# A nanobody against a Solanaceae lipid-transfer protein

Let us begin with a phenylalanine. It sat in a loop just past the end of a helix, the only aromatic residue in the site we will be visiting. It belonged to our target, a non-specific lipid-transfer protein from the Solanaceae, and the binder facing it was a nanobody. Every structure and outcome you will meet was computed, a model's prediction of binding with no measurement behind it.

Here is the target: MAKILIALFALSLILGQTNADIQCSDVISKVSSCEGYLLGKVAAPSPNCCFGLQDLAKVADDSQPDRQTICQCFKAAMQTFPVDFQKAKQLPQICHFKSTIPIEPNVDCSK

And here is the starting nanobody: QVQLQESGGGLVQPGGSLRLSCAASGSISSMVYMGWYRQPPGKQREWVATIFSDGSTRYADSVKGRFAISRDNAKNTVYLQMNDLKPEDTAVYYCNALKGTALSWGQGTQVTVSS

Predicted complex (target, then binder):
Amino acid sequence: MAKILIALFALSLILGQTNADIQCSDVISKVSSCEGYLLGKVAAPSPNCCFGLQDLAKVADDSQPDRQTICQCFKAAMQTFPVDFQKAKQLPQICHFKSTIPIEPNVDCSK
Amino acid sequence: QVQLQESGGGLVQPGGSLRLSCAASGSISSMVYMGWYRQPPGKQREWVATIFSDGSTRYADSVKGRFAISRDNAKNTVYLQMNDLKPEDTAVYYCNALKGTALSWGQGTQVTVSS
Repeated sequence: MAKILIALFALSLILGQTNADIQCSDVISKVSSCEGYLLGKVAAPSPNCCFGLQDLAKVADDSQPDRQTICQCFKAAMQTFPVDFQKAKQLPQICHFKSTIPIEPNVDCSK
Repeated sequence: QVQLQESGGGLVQPGGSLRLSCAASGSISSMVYMGWYRQPPGKQREWVATIFSDGSTRYADSVKGRFAISRDNAKNTVYLQMNDLKPEDTAVYYCNALKGTALSWGQGTQVTVSS
């Protein structure tokens, strides 16, 4: 029973790495409290903003398809909203996570 | 890829109102967000308003209090009600939509605010 469940779980992880599980609505929800900081209305990100980014960084580290989806969602958001790119680039340092996605409008999300 | 078609633009005097429509080729209930962008003459495109899948809305400071974004899922249409229009609101207005990870744009509708 347990060995079968572990094997099925391991197989789903291998197969799941070709398809993203995260959706852009999840990404937007996790970073919604970053809005004031990214739009230049407040000087520092809220704790909830940092928690959301840390969760996304972990998801991106654990799955390349999820990383690609998160990257594409960020790219779309940067093309839609007036994000302050210089403030966005400071978030990994401020919120204590490793950036896995370049903050730029021309990012290639396939890498 | 979602097709988007804007309508409702025109010539209006300062202080007037217009309602823009953006009809989508498919269901809008599954969109991550839809919204409006504008490009004033000789300027870069700028964000105007967005409505998210949960119904929440966001506005640029320059239009807050004067513009209202809404949607009708049954008609697959997003609206921008523009009140108290000013000459600086003159622009081509574009609809956009994010479905999954694919961002789509409409072709635009002209709004001109002039006395």

Numbering runs straight along each chain, without an antibody scheme. That phenylalanine was the target's F81, and the binder's Y33, W47, T50 and F52 gathered around it. The binder's CDR3 lay against the target's helices at C24, Q72 and A76, while its R58 and D61 formed salt bridges with the target's E35 and K41. Each mutant was built from the current lead and compared with it, and every mutation was in the binder.

## 1. Positions 52 and 103

For F to Y at position 52 with L to R at position 103, predicted binding was far lower. F52, in CDR2, had rested against the target's I28 and F81, and L103, in CDR3, against its A76. The model could not place this mutant reliably, so we had no new contacts to read. Both mutations brought polar groups to nonpolar contacts, and either could have been responsible.

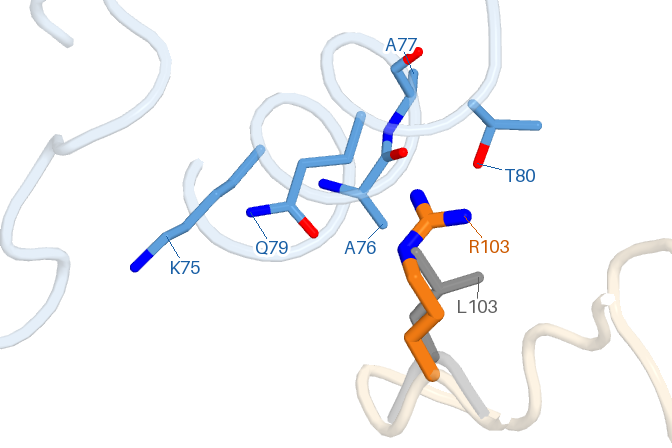
L to R at position 103, overlaid on the earlier pose near the target's A76, Q79 and T80, with the old side chain gray, the new one orange and the target blue. Here and below, any dashes link polar atoms that lie close in one sampled model; a bond that most other predictions lack is treated as absent in the text.

## 2. Positions 58 and 101

Taken together, R to K at position 58 and T to Y at position 101 appeared to disfavor predicted binding heavily. R58, in CDR2, had paired with the target's E35, while T101, in CDR3, had touched C24 and hydrogen-bonded to Q72. No trustworthy complex emerged. Lysine kept the charge but had less reach, and tyrosine may have been too large for threonine's place.

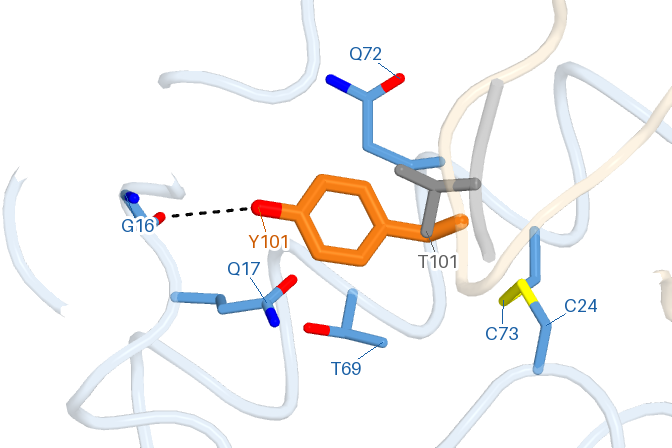
T to Y at position 101, near the target's C24, T69, Q72 and C73.

## 3. Positions 52 and 58

Under F to T at position 52 and R to L at position 58, the modelled interface became much weaker, and its geometry uncertain. Threonine offered little to replace the ring that had met the target's I28 and F81, and leucine could not form a salt bridge with E35. Their separate costs remained unknown.

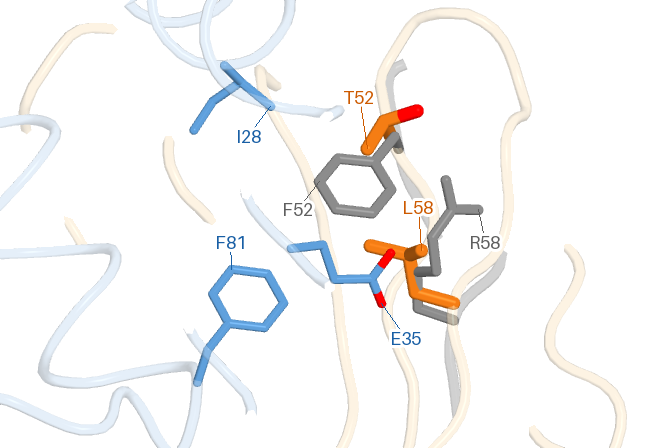
F to T at position 52 and R to L at position 58, with the target's I28, E35 and F81.

## 4. Positions 53 and 102

For S to I at position 53 with A to E at position 102, predicted binding was higher. Neither original residue had kept hold of the target. Afterward I53, in CDR2, just grazed the target's S25, and E102, in CDR3, still had no lasting partner. So faint a contact hardly explained the gain, and neither mutation could claim it alone. Both were carried forward in the new lead.

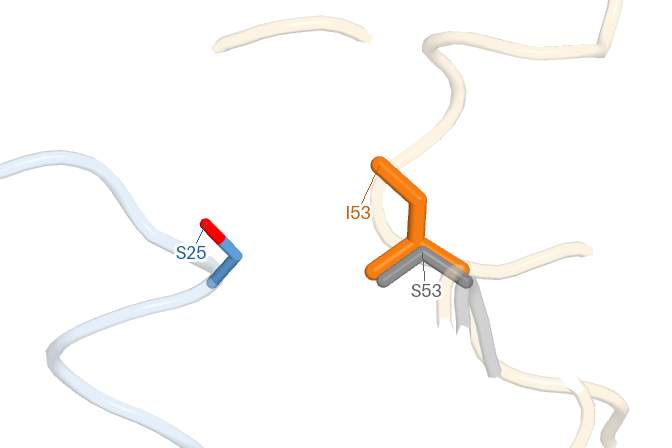
S to I at position 53, beside the target's S25.

## 5. Positions 58 and 103

As a pair, R to I at position 58 and L to I at position 103 appeared to disfavor computed binding strongly. The binder no longer settled into a credible position. Isoleucine at 58 gave up the charge that had met the target's E35, a plausible source of the loss. The other mutation looked gentler, though moving the branch toward the backbone could have spoiled the fit against A76.

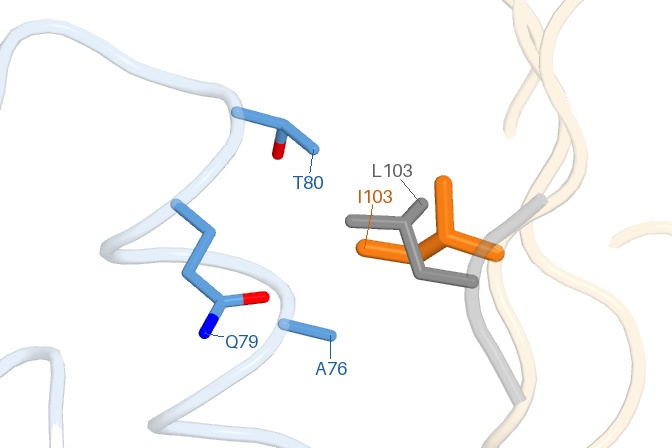
L to I at position 103, with the target's A76, Q79 and T80.

## 6. Positions 33 and 101

Under Y to N at position 33 and T to W at position 101, the predicted interface became far weaker. In the current lead, Y33 of CDR1 had lain against the target's I28, T80 and F81, hydrogen-bonding to T80 and to the backbone of A76. Asparagine probably could not fill that space, and tryptophan may have crowded the target's Q72, the partner of T101. Without a dependable structure, both ideas stayed conjecture.

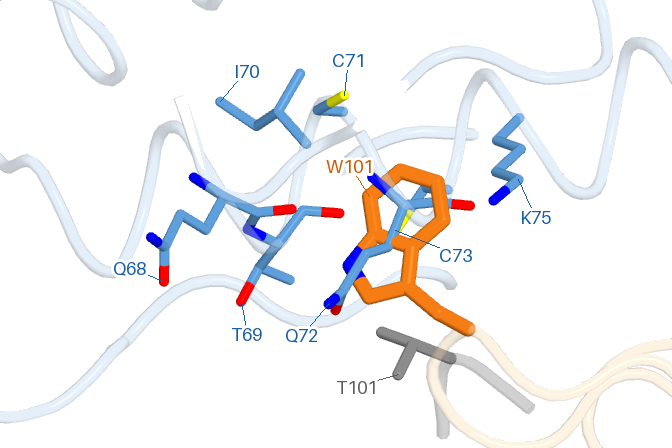
T to W at position 101, overlaid on the earlier pose near the target's T69, Q72 and C73.

## 7. Positions 33 and 52

For Y to I at position 33 with F to Y at position 52, modelled binding was much lower. The original rings had shared the target's I28 and F81, and with both altered the model found no convincing arrangement. Isoleucine lacked the flat face and reach of Y33. Tyrosine at 52 had now featured in a second large loss, though never alone.

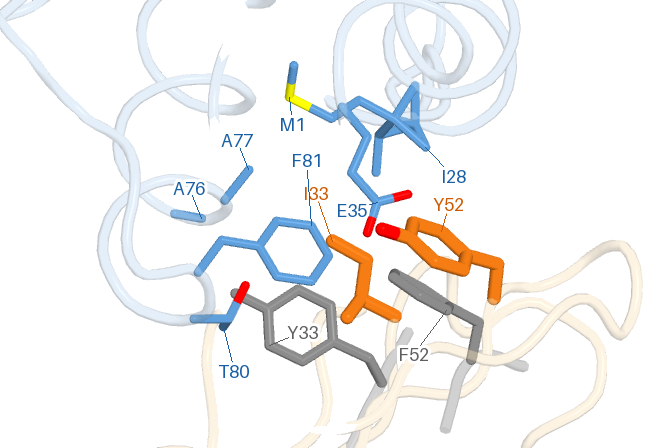
Y to I at position 33 and F to Y at position 52, with target residues including I28, A76, T80 and F81.

## 8. Positions 101 and 103

Taken together, T to K at position 101 and L to D at position 103 appeared to disfavor predicted binding severely. T101 had hydrogen-bonded to the target's Q72, and L103 had covered its A76. The mutant's placement was unresolved, but neither of those partners carried a charge, so lysine and aspartate may have shed water for little return.

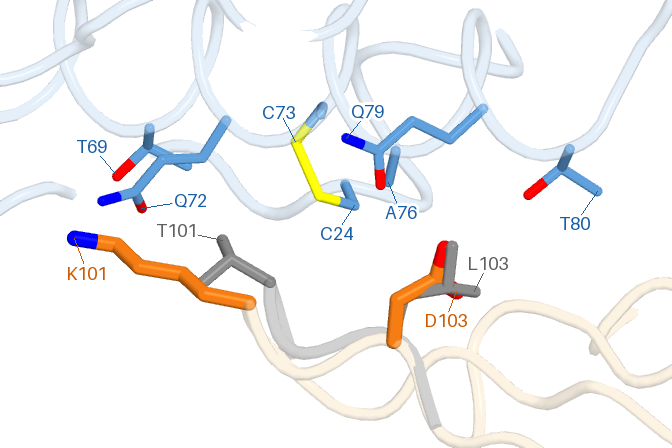
T to K at position 101 and L to D at position 103, overlaid on the earlier pose near the target's C24, Q72, A76 and T80.

## 9. Positions 33 and 52

Under Y to I at position 33 and F to S at position 52, the computed interface became much weaker, with no believable binding mode. Both rings that had met the target's I28 and F81 were gone, and smaller side chains presumably left that surface poorly covered.

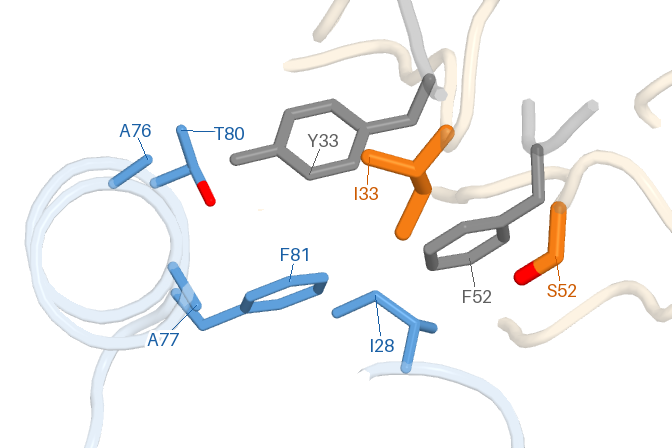
Y to I at position 33 and F to S at position 52, with the target's I28, A76, A77, T80 and F81.

## 10. Positions 32 and 33

For V to F at position 32 with Y to R at position 33, predicted binding was far lower. V32, in CDR1, had nestled against the target's C24 and S25, where a ring may not have fitted. Arginine brought a charge to the largely nonpolar surroundings of Y33, including the target's I28 and F81. The model gave no firm structure to help separate those possibilities.

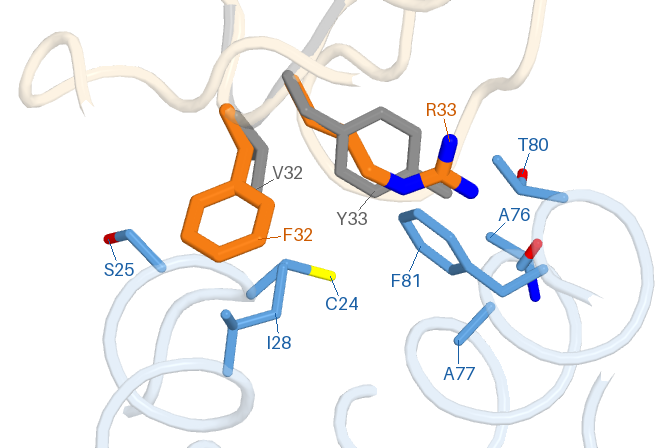
V to F at position 32 and Y to R at position 33, overlaid on the earlier pose near the target's C24, S25, I28 and F81.

## 11. Position 33

Taken on its own, Y to W at position 33 appeared to favor predicted binding. Tyrosine's hydrogen bonds to the target's T80 and A76 backbone disappeared. Tryptophan kept the contacts with I28, T80 and F81, and spread across A76 and A77 as well. I would infer that covering this patch with a broad ring mattered more than those hydrogen bonds, which also fitted the losses in mutants carrying N, I or R here. W33 joined the current lead.

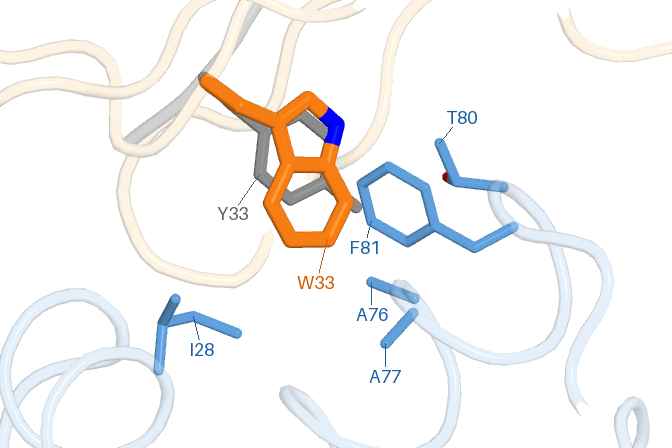
Y to W at position 33, with the target's I28, A76, A77, T80 and F81.

## 12. Position 52

Under F to I at position 52, the modelled interface became weaker. Phenylalanine had reached the target's I28 and F81, whereas isoleucine made no persistent contact. Being hydrophobic was apparently insufficient, and the ring's length and shape seemed to count. The current lead kept F52.

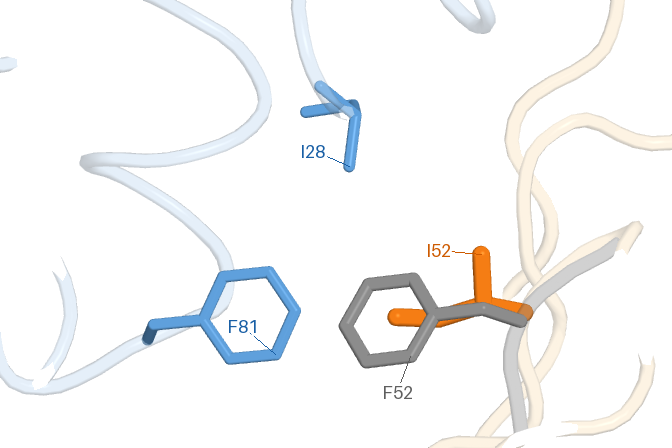
F to I at position 52, with the target's I28 and F81.

## 13. Positions 98 and 103

For L to I at position 98 with L to N at position 103, computed binding was much lower. In CDR3, L98 had spanned the target's C24 and A76, while L103 by now only brushed A76, Q79 and T80. The mutant could not be positioned with any certainty. Changing the better-engaged leucine looked the riskier move, but this pair could not prove it.

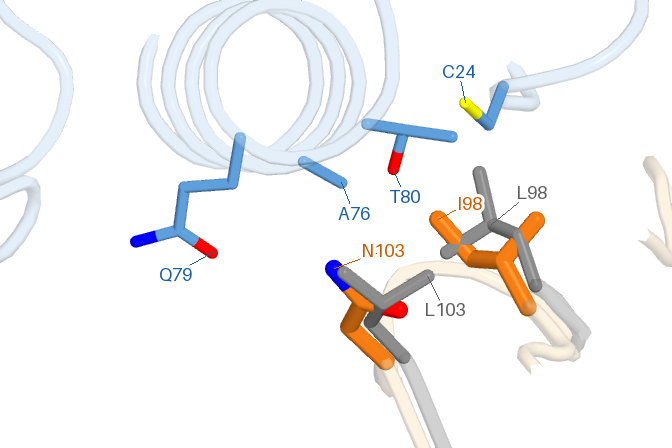
L to I at position 98 and L to N at position 103, with the target's C24, A76, Q79 and T80.

## 14. Position 32

By itself, V to P at position 32 appeared to disfavor predicted binding sharply. Proline still touched the target's C24, as valine had, so the contacts did not explain the drop. Proline restricts the backbone and removes its amide hydrogen, which might have disturbed CDR1 right beside W33.

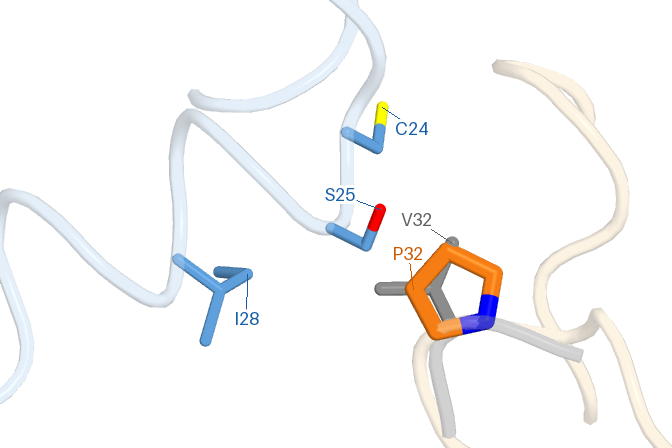
V to P at position 32, with the target's C24, S25 and I28.

## 15. Positions 57 and 103

Under T to L at position 57 and L to N at position 103, the predicted interface became stronger. Position 57, in CDR2, had no stable target contact before or after. N103 replaced leucine's glancing touches with a firm contact to the target's A76 and a hydrogen bond to its T80. Meanwhile the binder's T101 lost its contact with C24 and its hydrogen bond to Q72.

A neutral amide plausibly suited the threonine hydroxyl, although the credit belonged to the pair. Since N103 was tolerated here, suspicion for the loss in mutant 13 fell more heavily on I98. Both L57 and N103 entered the current lead.

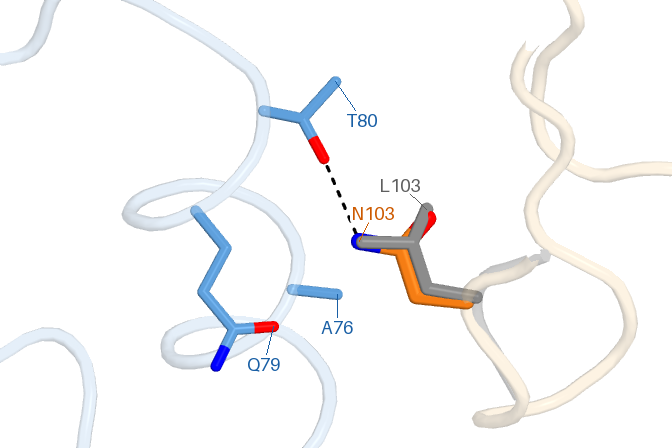
L to N at position 103, with the target's A76, Q79 and T80.

## 16. Position 34

For M to L at position 34, predicted binding was essentially steady. Neither side chain engaged the target from this CDR1 position, consistent with a conservative exchange away from the contact surface. The current lead kept methionine.

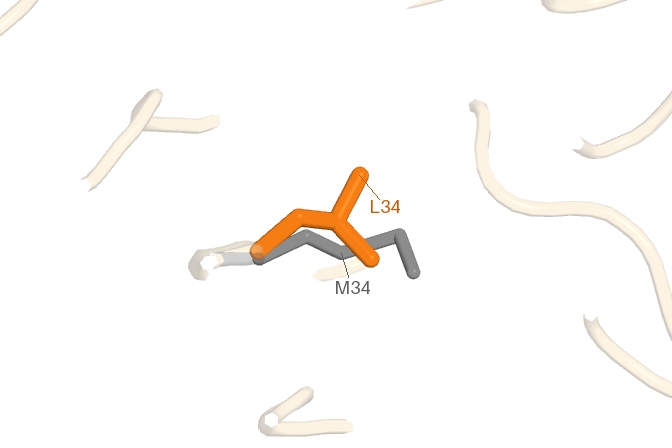
M to L at position 34, with no target residue near enough to be drawn.

## What the target wanted

The best design overall was mutant 15, predicted to bind far better than the start and modelled with a confident interface. It carried I53, E102, W33, L57 and N103.

Its sequence was: QVQLQESGGGLVQPGGSLRLSCAASGSISSMVWMGWYRQPPGKQREWVATIFIDGSLRYADSVKGRFAISRDNAKNTVYLQMNDLKPEDTAVYYCNALKGTENSWGQGTQVTVSS

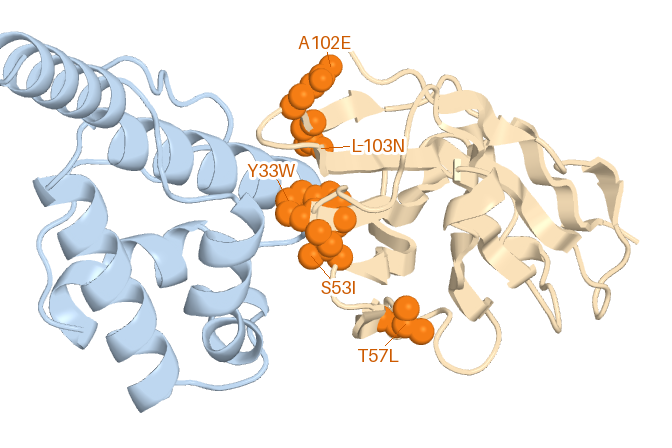
The whole final complex, with the target pale blue, the binder pale orange and side chains that differ from the start as orange spheres.

What should you take home? The predictions favored aromatic cover around the target's I28 and F81, with tryptophan at binder position 33 and phenylalanine at 52, each supported by a single mutation. The binder's W47 and T50 also met F81, and its Y37 hydrogen-bonded to the neighboring target backbone, though these three were never varied.

Around that core, the favored design had valine at 32 against the target's C24, leucine at 98 across C24 and A76, a small threonine at 101 by Q72, asparagine at 103 for T80, and arginine at 58 for E35. Apart from valine, these preferences rested on paired mutations and were less certain.

The predictions argued most directly against proline at 32 and isoleucine at 52. More tentatively, they disfavored giving up the ring at 33, replacing R58 or L98, adding bulk at 32 or 101, and putting charge on the largely uncharged surface facing 33, 101 and 103.